The target is a Fis family transcriptional regulator from Marinomonas.

Target sequence: MRKTDKKLDNQIRETLTELCDELLDLQVQFQWLTHLVDYDRFPQSLKVVCIFESEQAQQAFAQSPHLASLQNNLKARLKALNIALKDVNKHLFLDNEEACERTHQGKWAERLRQH

Starting antibody Fv, numbered sequentially along each chain: VH: EVQLVESGGGLVQPGGSLRLSCAASGFRNGFYGMNWVRQAPGKGLEWVGEIRRSGQSSTTHYAESVKGRFTISRDDSKNSLYLQMNSLKTEDTAVYYCARVDAYGAGSEDGPRILDPWGQGTTVTVSS VL: DIVMTQTPLSLSVTPGQPASISCKSSQSLLNDLGYIDLNWVLQKPGQSPQRLIYEGDYLASGVPDRFSGSGSGTDFTLKISRVEAEDVGVYYCMQSLKPPTFGQGTKLEIK

In silico complex, binder last:
Amino acid sequence: MRKTDKKLDNQIRETLTELCDELLDLQVQFQWLTHLVDYDRFPQSLKVVCIFESEQAQQAFAQSPHLASLQNNLKARLKALNIALKDVNKHLFLDNEEACERTHQGKWAERLRQH
Amino acid sequence: EVQLVESGGGLVQPGGSLRLSCAASGFRNGFYGMNWVRQAPGKGLEWVGEIRRSGQSSTTHYAESVKGRFTISRDDSKNSLYLQMNSLKTEDTAVYYCARVDAYGAGSEDGPRILDPWGQGTTVTVSS
Amino acid sequence: DIVMTQTPLSLSVTPGQPASISCKSSQSLLNDLGYIDLNWVLQKPGQSPQRLIYEGDYLASGVPDRFSGSGSGTDFTLKISRVEAEDVGVYYCMQSLKPPTFGQGTKLEIK
Repeated sequence: MRKTDKKLDNQIRETLTELCDELLDLQVQFQWLTHLVDYDRFPQSLKVVCIFESEQAQQAFAQSPHLASLQNNLKARLKALNIALKDVNKHLFLDNEEACERTHQGKWAERLRQH
Repeated sequence: EVQLVESGGGLVQPGGSLRLSCAASGFRNGFYGMNWVRQAPGKGLEWVGEIRRSGQSSTTHYAESVKGRFTISRDDSKNSLYLQMNSLKTEDTAVYYCARVDAYGAGSEDGPRILDPWGQGTTVTVSS
Repeated sequence: DIVMTQTPLSLSVTPGQPASISCKSSQSLLNDLGYIDLNWVLQKPGQSPQRLIYEGDYLASGVPDRFSGSGSGTDFTLKISRVEAEDVGVYYCMQSLKPPTFGQGTKLEIK
């Protein structure tokens, strides 16, 4: 990874950590998030994966106004880092602990490769 | 704004018990993994144990040196973490710190990645 | 247990000169997600420990860029490009792949 890619990755992680804390405060059974990226295909390769406690919680969030708010927040945060996304919906993914436990025995490294 | 404050330290005889508290402010304790780390006088840092976030059923793990004698718990309504220390030994004499695990990527099955913030510590002295 | 070995255990540096601290782990710290579970913590005199570097080479917020981390696998290095008086303290490496373990600490002093 180039020196400039490492600096950018640190900035993304810092703003996503803040986003993570905000999602926790919403009390919508959100648990944690991470990002995946290939800097040779940036920004189109950037993926933000938000993890919920259950499939029911994930579906409720996806059908709520909170989804649009999250999409707008993520877009604004990345724009502040000079990262302009054409369609934030292609970069934001929802998942849940129950599905990972059921299909991957809780092994998030294996499940996150699907994203 | 994010702070951890330990309390409950003091002087206790070998074989005695003591309960430490760690009060969290600026964040909800149950959303994060929490750790206890100690430092004996003039020595380095030694991990004592952890409690995972409530979404991971608050499972606990301990260093071998304290297993069976120490118990970590939390009370989400008081936003506090506790360390119950039983059958204390002179080698348990230390400053005890609590520390939070960063929430980013915190759902991994691996151990804690980042300890931040740390509290100011509370001193436990086990002596006859 | 993963054993963390630091060298040197003590380091005396003239202000403005570089410093380097080595940390070796008894096994690889690369986790299943491809991250390095290696952290550096600083304890300044009379203070509680504070986060310095995480995931091998990421600077924590507020840490000056004269600090850097490097390494992979089992061999890791903390570098300070120009030591300042405020850098005095004890530096610990810590692995977090398994239940955490710390190196012995490296005491940094000013000549």

All structures and outcomes here come from computational prediction, and none is measured in an experiment.

## Candidate 1

Light Tyr58 hydrogen-bonds to target Asp9 and rests against Asp9 and Asn10, while light Tyr35 grazes target Thr34 and His35. What does light Tyr35→Asp + Tyr58→Gln do?

It is predicted to bind worse, so the starting design remains the parent sequence. Light Gln58 holds target Asn10 but releases Asp9, and light Asp35 makes no lasting contact. Either lost ring may be responsible.

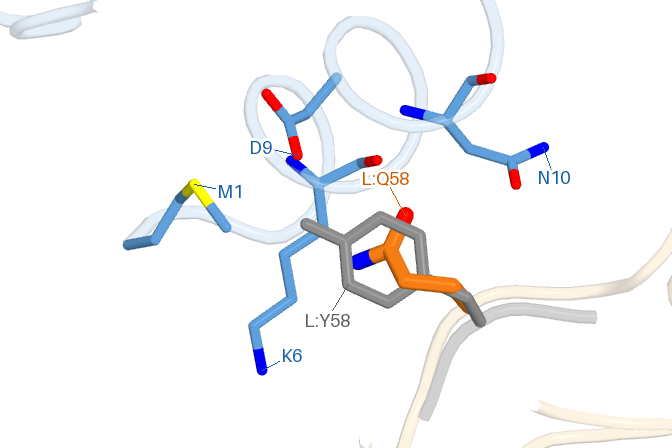
Light Tyr58→Gln near target Asp9 and Asn10, with the old side chain gray, the new orange and target residues blue. In every panel, a dashed line is a polar contact in that particular model; a bond that most other predictions lack is treated as absent in the text.

## Candidate 2

Heavy Arg53 hydrogen-bonds to target Gln31 and forms a salt bridge with Glu97, while heavy Ala103 makes only glancing contacts. How does heavy Arg53→Lys + Ala103→Gly fare?

The pair is expected to hurt. Lysine bonds to the backbone of target Gln31 but loses the salt bridge, perhaps because it cannot span two partners as arginine's forked tip can.

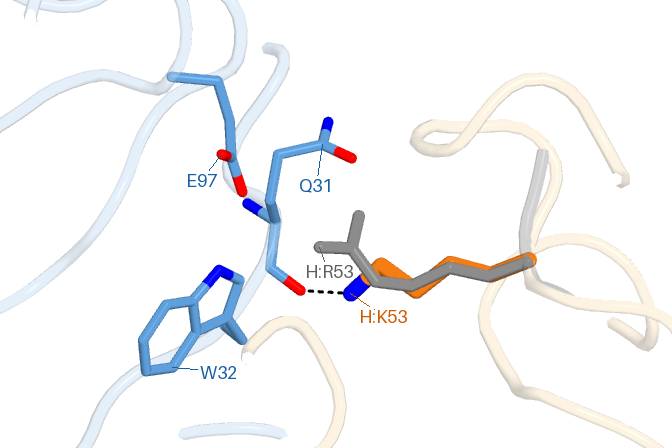
Heavy Arg53→Lys beside target Gln31, Trp32 and Glu97.

## Candidate 3

Heavy Glu109 brushes target Gly106 and Lys107, and heavy Asp110 has no stable partner. What comes of heavy Glu109→Asp + Asp110→Ser?

Predicted binding is about the same, and the parent sequence stays. Both positions remain peripheral, which probably explains the tolerance.

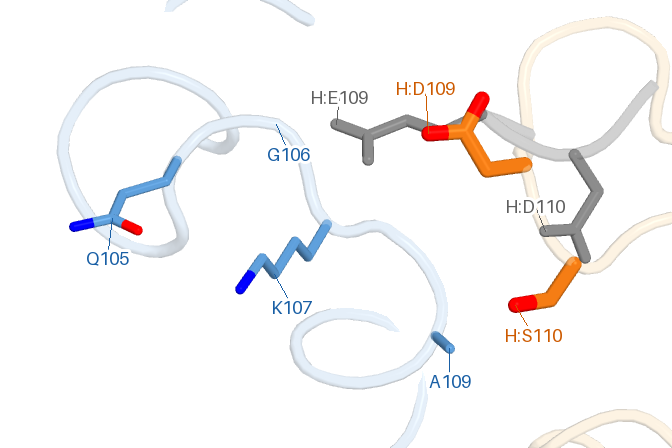
Heavy Glu109→Asp + Asp110→Ser near target Gly106, Lys107 and Ala109.

## Candidate 4

Heavy Ala106 and Gly107 skim target Trp32, heavy Ile114 grazes target Arg13, and light Asp57 pairs with target Lys6. What about heavy Ala106→Asp + Gly107→Asn + Ile114→Leu + light Asp57→Glu?

This candidate is predicted to bind worse. Heavy Asn107 settles against target Trp32 and Trp108 and the salt bridge to Lys6 survives, so the contacts leave the decline unexplained.

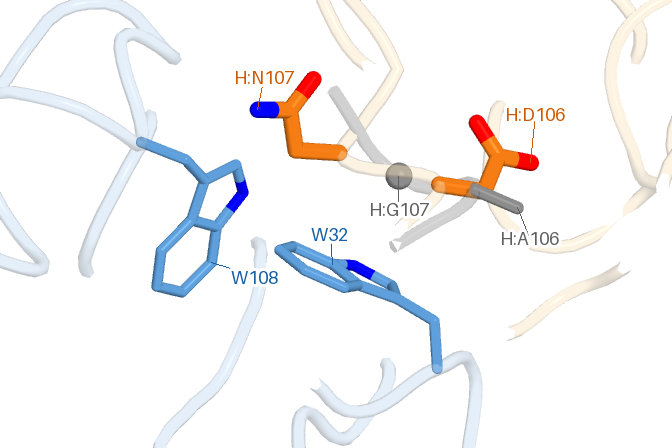
Heavy Ala106→Asp + Gly107→Asn beside target Trp32 and Trp108.

## Candidate 5

Heavy Tyr104 nestles among target Arg13, Leu16, Leu33 and Thr34, hydrogen-bonding to Thr34 and His35. What follows from heavy Tyr104→Asp + Ala106→Tyr + light Tyr35→Gln + Leu59→Glu, whose other three sites make only faint contact?

The set is expected to hurt badly, and no reliable complex emerges. Putting a charge beside the target's leucines is a likely cause, though no substitution is isolated.

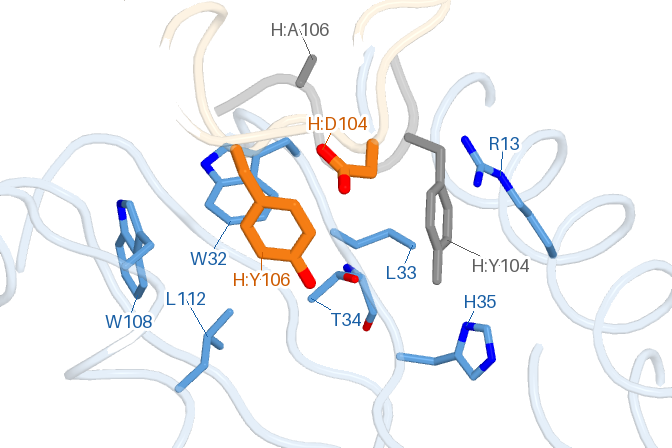
Heavy Tyr104→Asp + Ala106→Tyr laid onto the parent's pose, near target Arg13, Trp32, Leu33 and His35.

## Candidate 6

Heavy Phe31 lies against target Leu24, and light Tyr35 skims target Thr34 and His35. How does heavy Phe31→Tyr + light Tyr35→Gln compare?

The prediction is essentially unchanged, and neither is kept. The new ring still covers target Leu24, and light Tyr35 apparently has little to lose in this parent.

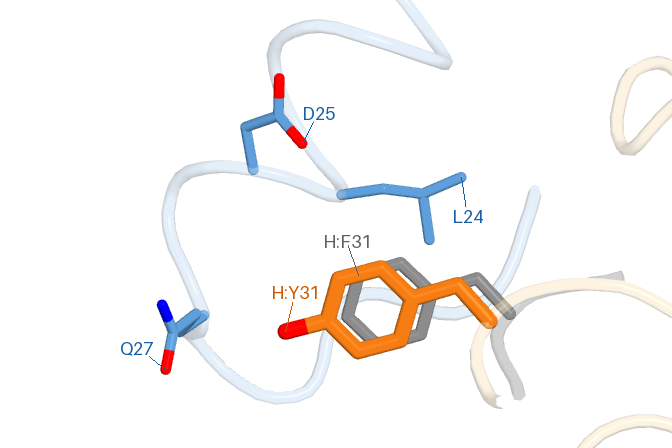
Heavy Phe31→Tyr beside target Leu24, Asp25 and Gln27.

## Candidate 7

Heavy Asp102 just reaches target Thr17, and heavy Glu109 brushes target Gly106 and Lys107. What does heavy Asp102→Thr + Glu109→Pro bring?

It is predicted to bind far better and becomes the parent sequence. Neither new residue adds contacts itself, but heavy Tyr104 now presses on target Thr17, while target Glu14 gains a salt bridge with light Arg51 and a hydrogen bond with light Tyr54. Removing two negative charges or stiffening the loop with proline may reseat the antibody.

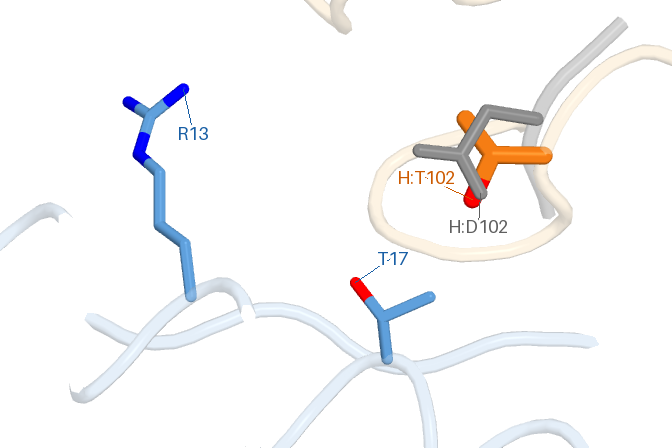
Heavy Asp102→Thr near target Arg13 and Thr17.

## Candidate 8

Heavy Gly105 shares a backbone hydrogen bond with target Leu33, heavy Ala106 and Ser108 adjoin target Trp32, and light Tyr58 bonds to target Asp9. What happens with heavy Gly105→Ser + Ala106→Ser + Ser108→Asn + light Tyr58→Phe?

Much worse binding is predicted. The backbone bond persists, but phenylalanine has no hydroxyl for target Asp9, heavy Asn108 loosens from target Trp32, and both bonds to target Glu14 vanish. These losses plausibly add up.

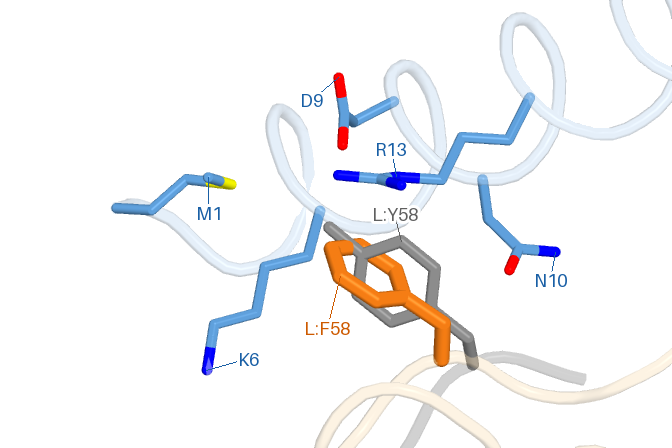
Light Tyr58→Phe beside target Asp9, Asn10 and Arg13.

## Candidate 9

Heavy Arg100 grazes target Asp21, and light Tyr58 covers target Asp9, Asn10 and Arg13. Where does heavy Arg100→His + light Tyr58→Lys lead?

Together they are expected to hurt. The lysine sits near target Arg13, where like charges probably repel, and heavy Tyr32 loses its hydrogen bond to target Asp21.

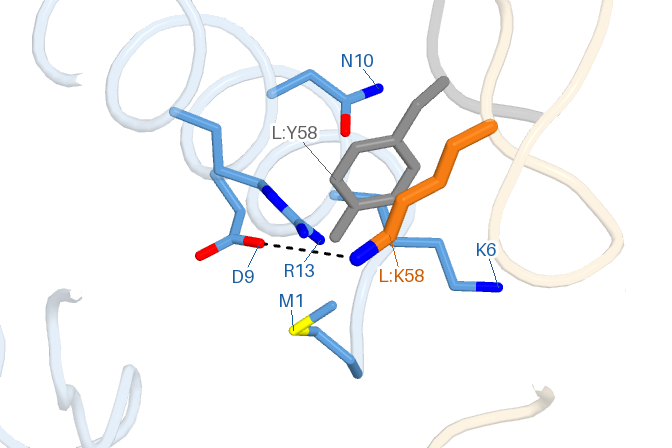
Light Tyr58→Lys near target Lys6, Asp9 and Arg13.

## Candidate 10

Heavy Tyr104 lies between target Leu16 and Leu33 and bonds to His35, while light Tyr58 bonds to target Asp9. How does heavy Tyr104→Glu + light Tyr58→Asn turn out?

It is predicted to bind far worse, with no dependable placement on the target. As in candidate 5, an acid seems ill suited to this largely nonpolar site, although the light substitution may contribute.

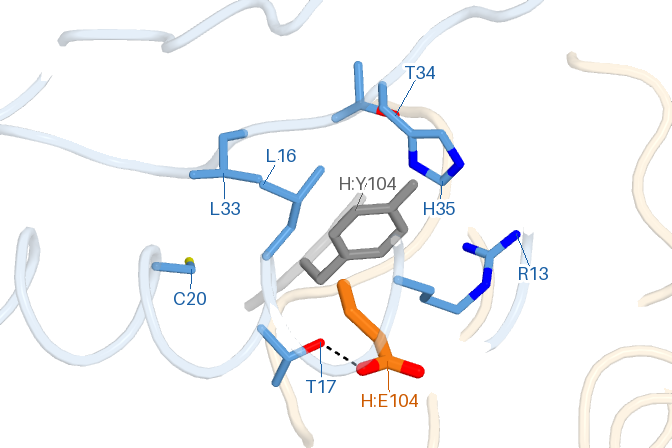
Heavy Tyr104→Glu with target Arg13, Leu16, Leu33 and His35.

## Candidate 11

Heavy Phe31 leans on target Leu24 and Gln27, and heavy Ala106 skims target Trp32. What is the effect of heavy Phe31→Asn + Ala106→Ser?

The pair is expected to help and is carried forward. Asparagine stays against target Leu24 and hydrogen-bonds to its backbone and to Gln27, while the serine remains marginal. Those bonds, which phenylalanine's ring cannot make, may explain the gain.

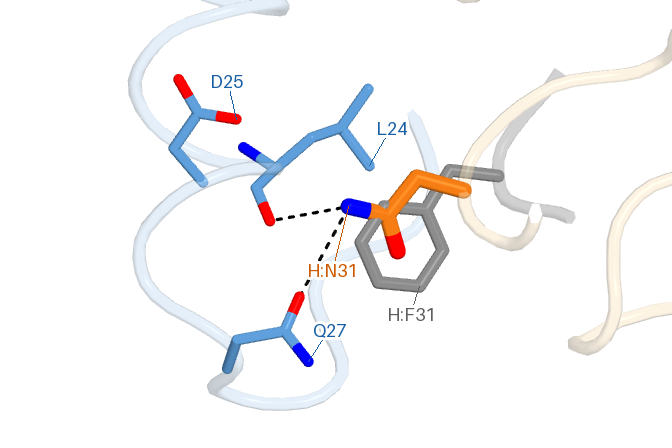
Heavy Phe31→Asn beside target Leu24, Asp25 and Gln27.

## Candidate 12

Heavy Ala103 makes glancing contacts, heavy Gly105 bonds to target Leu33, light Asp57 pairs with target Lys6, and light Lys98 has no lasting partner. What about heavy Ala103→Gly + Gly105→Ala + light Asp57→Ser + Lys98→Gly?

This candidate is predicted to bind better and becomes the parent sequence. Heavy Ala105 rests on target Trp32, and light Ser57 hydrogen-bonds to target Lys6. Heavy Tyr104 takes over the backbone bond to target Leu33 and reaches Cys20. The loop may fit more snugly, but no single substitution can be credited.

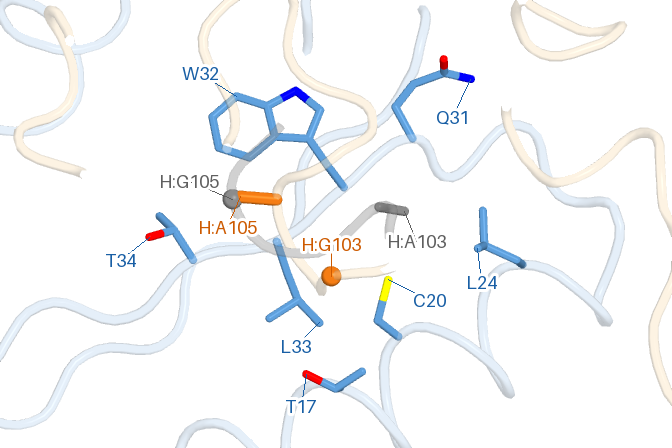
Heavy Ala103→Gly + Gly105→Ala near target Cys20, Trp32 and Leu33.

## Candidate 13

Heavy Tyr104 bonds to target Leu33 and His35, heavy Ala105 meets target Trp32, and heavy Arg28 and light Asp32 are peripheral. How does heavy Arg28→Thr + Tyr104→Ile + Ala105→Ser + light Asp32→Glu fare?

Predicted binding is worse. Heavy Ser105 bonds to the backbone of target Leu33, but isoleucine keeps only target Leu16 and Leu33, probably being too short to fill the site.

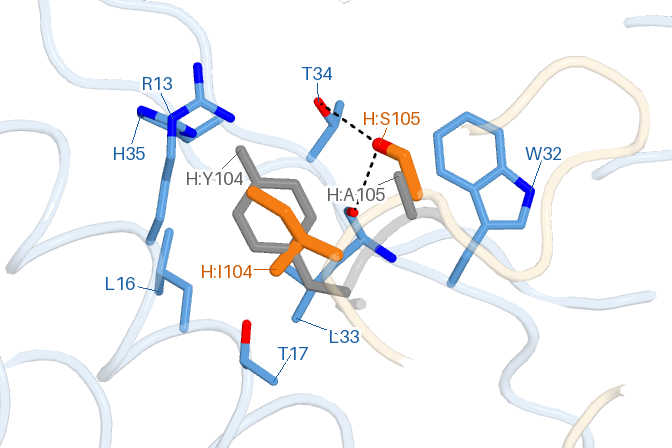
Heavy Tyr104→Ile + Ala105→Ser near target Leu16, Trp32 and Leu33.

## Candidate 14

Heavy Tyr104 stretches from target Cys20 to His35, and light Ala60 grazes target Glu14. What does heavy Tyr104→Leu + light Ala60→His do?

It is expected to hurt. Leucine contacts target Arg13, Leu16, Thr17 and Leu33 but misses His35, and light Tyr54 loses its bond to target Glu14. Nonpolar bulk alone appears insufficient.

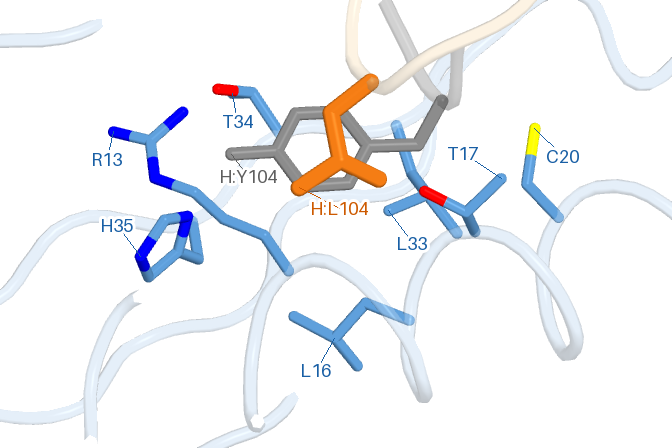
Heavy Tyr104→Leu among target Arg13, Leu16, Leu33 and His35.

## Candidate 15

Heavy Gly103 brushes target Thr17, while light Tyr58 spans target Lys6, Asp9, Asn10 and Arg13. What comes of heavy Gly103→Gln + light Tyr58→Gln?

The result is predicted to bind far worse. Light Gln58 retains only target Asn10, and heavy Tyr104 loses target Leu16, Cys20 and the Leu33 backbone bond. Replacing glycine may distort the loop, compounding the loss of the ring.

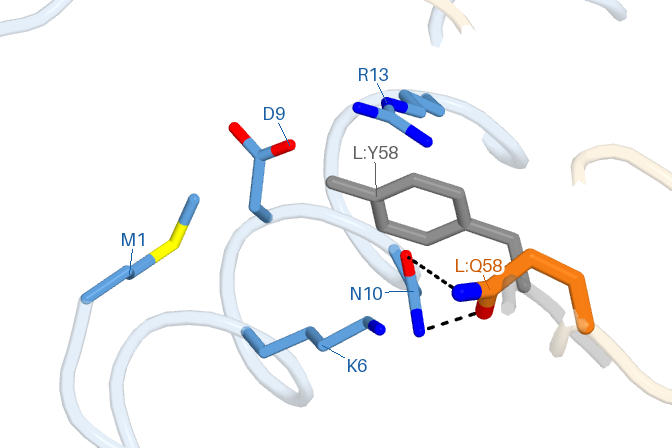
Light Tyr58→Gln near target Lys6, Asp9, Asn10 and Arg13.

## Candidate 16

Light Tyr35 now hydrogen-bonds to target Thr34, and light Ser57 to target Lys6. How does light Tyr35→Thr + Ser57→Asp compare?

The pair is expected to hurt greatly. The salt bridge to target Lys6 returns, but threonine misses target Thr34, and heavy Asn31 loses its bonds to target Asp25 and Gln27. Light Tyr35 may matter more than in candidate 6, when it lacked this bond.

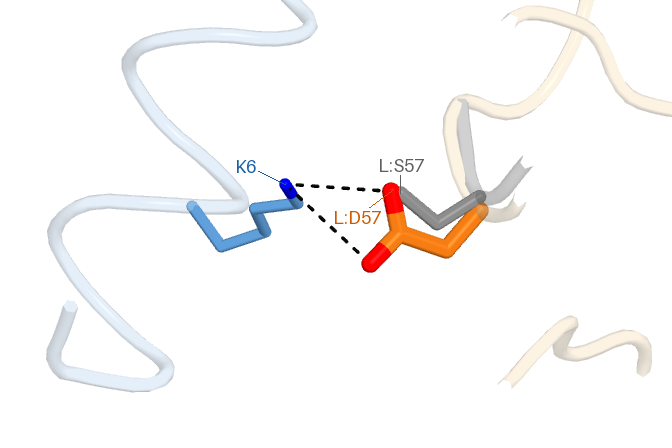
Light Ser57→Asp beside target Lys6.

## Candidate 17

Heavy Tyr104 fills its site and bonds to target His35, while heavy Gly107 skims target Gln31 and Trp32. What happens with heavy Tyr104→Met + Gly107→Ile?

Worse binding is predicted. Methionine preserves much of the packing but not the bond to target His35, and isoleucine meets target Trp32 as heavy Ala105 leaves it. The missing ring and hydroxyl are a plausible cause.

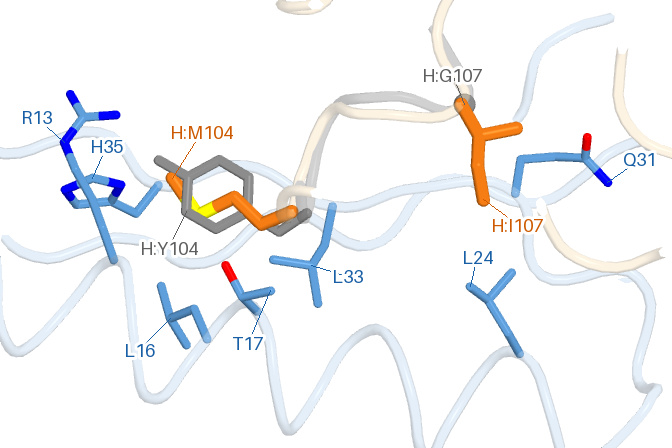
Heavy Tyr104→Met + Gly107→Ile near target Leu16, Gln31, Leu33 and His35.

## What does this target want from a binder?

Candidate 12 is the best design, predicted to bind far better than the start. It combines the substitutions of candidates 7, 11 and 12.

Final sequence: VH: EVQLVESGGGLVQPGGSLRLSCAASGFRNGNYGMNWVRQAPGKGLEWVGEIRRSGQSSTTHYAESVKGRFTISRDDSKNSLYLQMNSLKTEDTAVYYCARVTGYASGSPDGPRILDPWGQGTTVTVSS VL: DIVMTQTPLSLSVTPGQPASISCKSSQSLLNDLGYIDLNWVLQKPGQSPQRLIYEGSYLASGVPDRFSGSGSGTDFTLKISRVEAEDVGVYYCMQSLGPPTFGQGTKLEIK

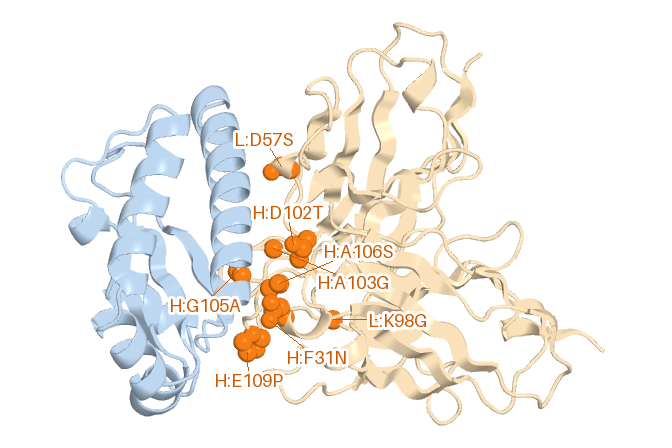
The final complex, with the target pale blue, the binder pale orange and side chains that differ from the start as orange spheres.

The predictions favor two tyrosines that both pack and hydrogen-bond: heavy Tyr104 among target Leu16, Leu33 and His35, and light Tyr58 at target Asp9. Every candidate replacing either fares worse, though always alongside other substitutions.

Around them, the favored design has polar heavy Asn31 and Tyr32 along target Asp21 to Gln27, heavy Arg53 at target Gln31, and acidic light Glu55 at target Arg13. Light Tyr35 and Tyr54 supply hydrogen bonds to target Thr34 and Glu14, respectively. In the heavy loop, the predictions favor small Gly103 and Ala105 together, and uncharged Thr102 with Pro109.

They disfavor acidic or aliphatic residues at heavy 104, a positive charge at light 58 and, less certainly, bulk at heavy 103.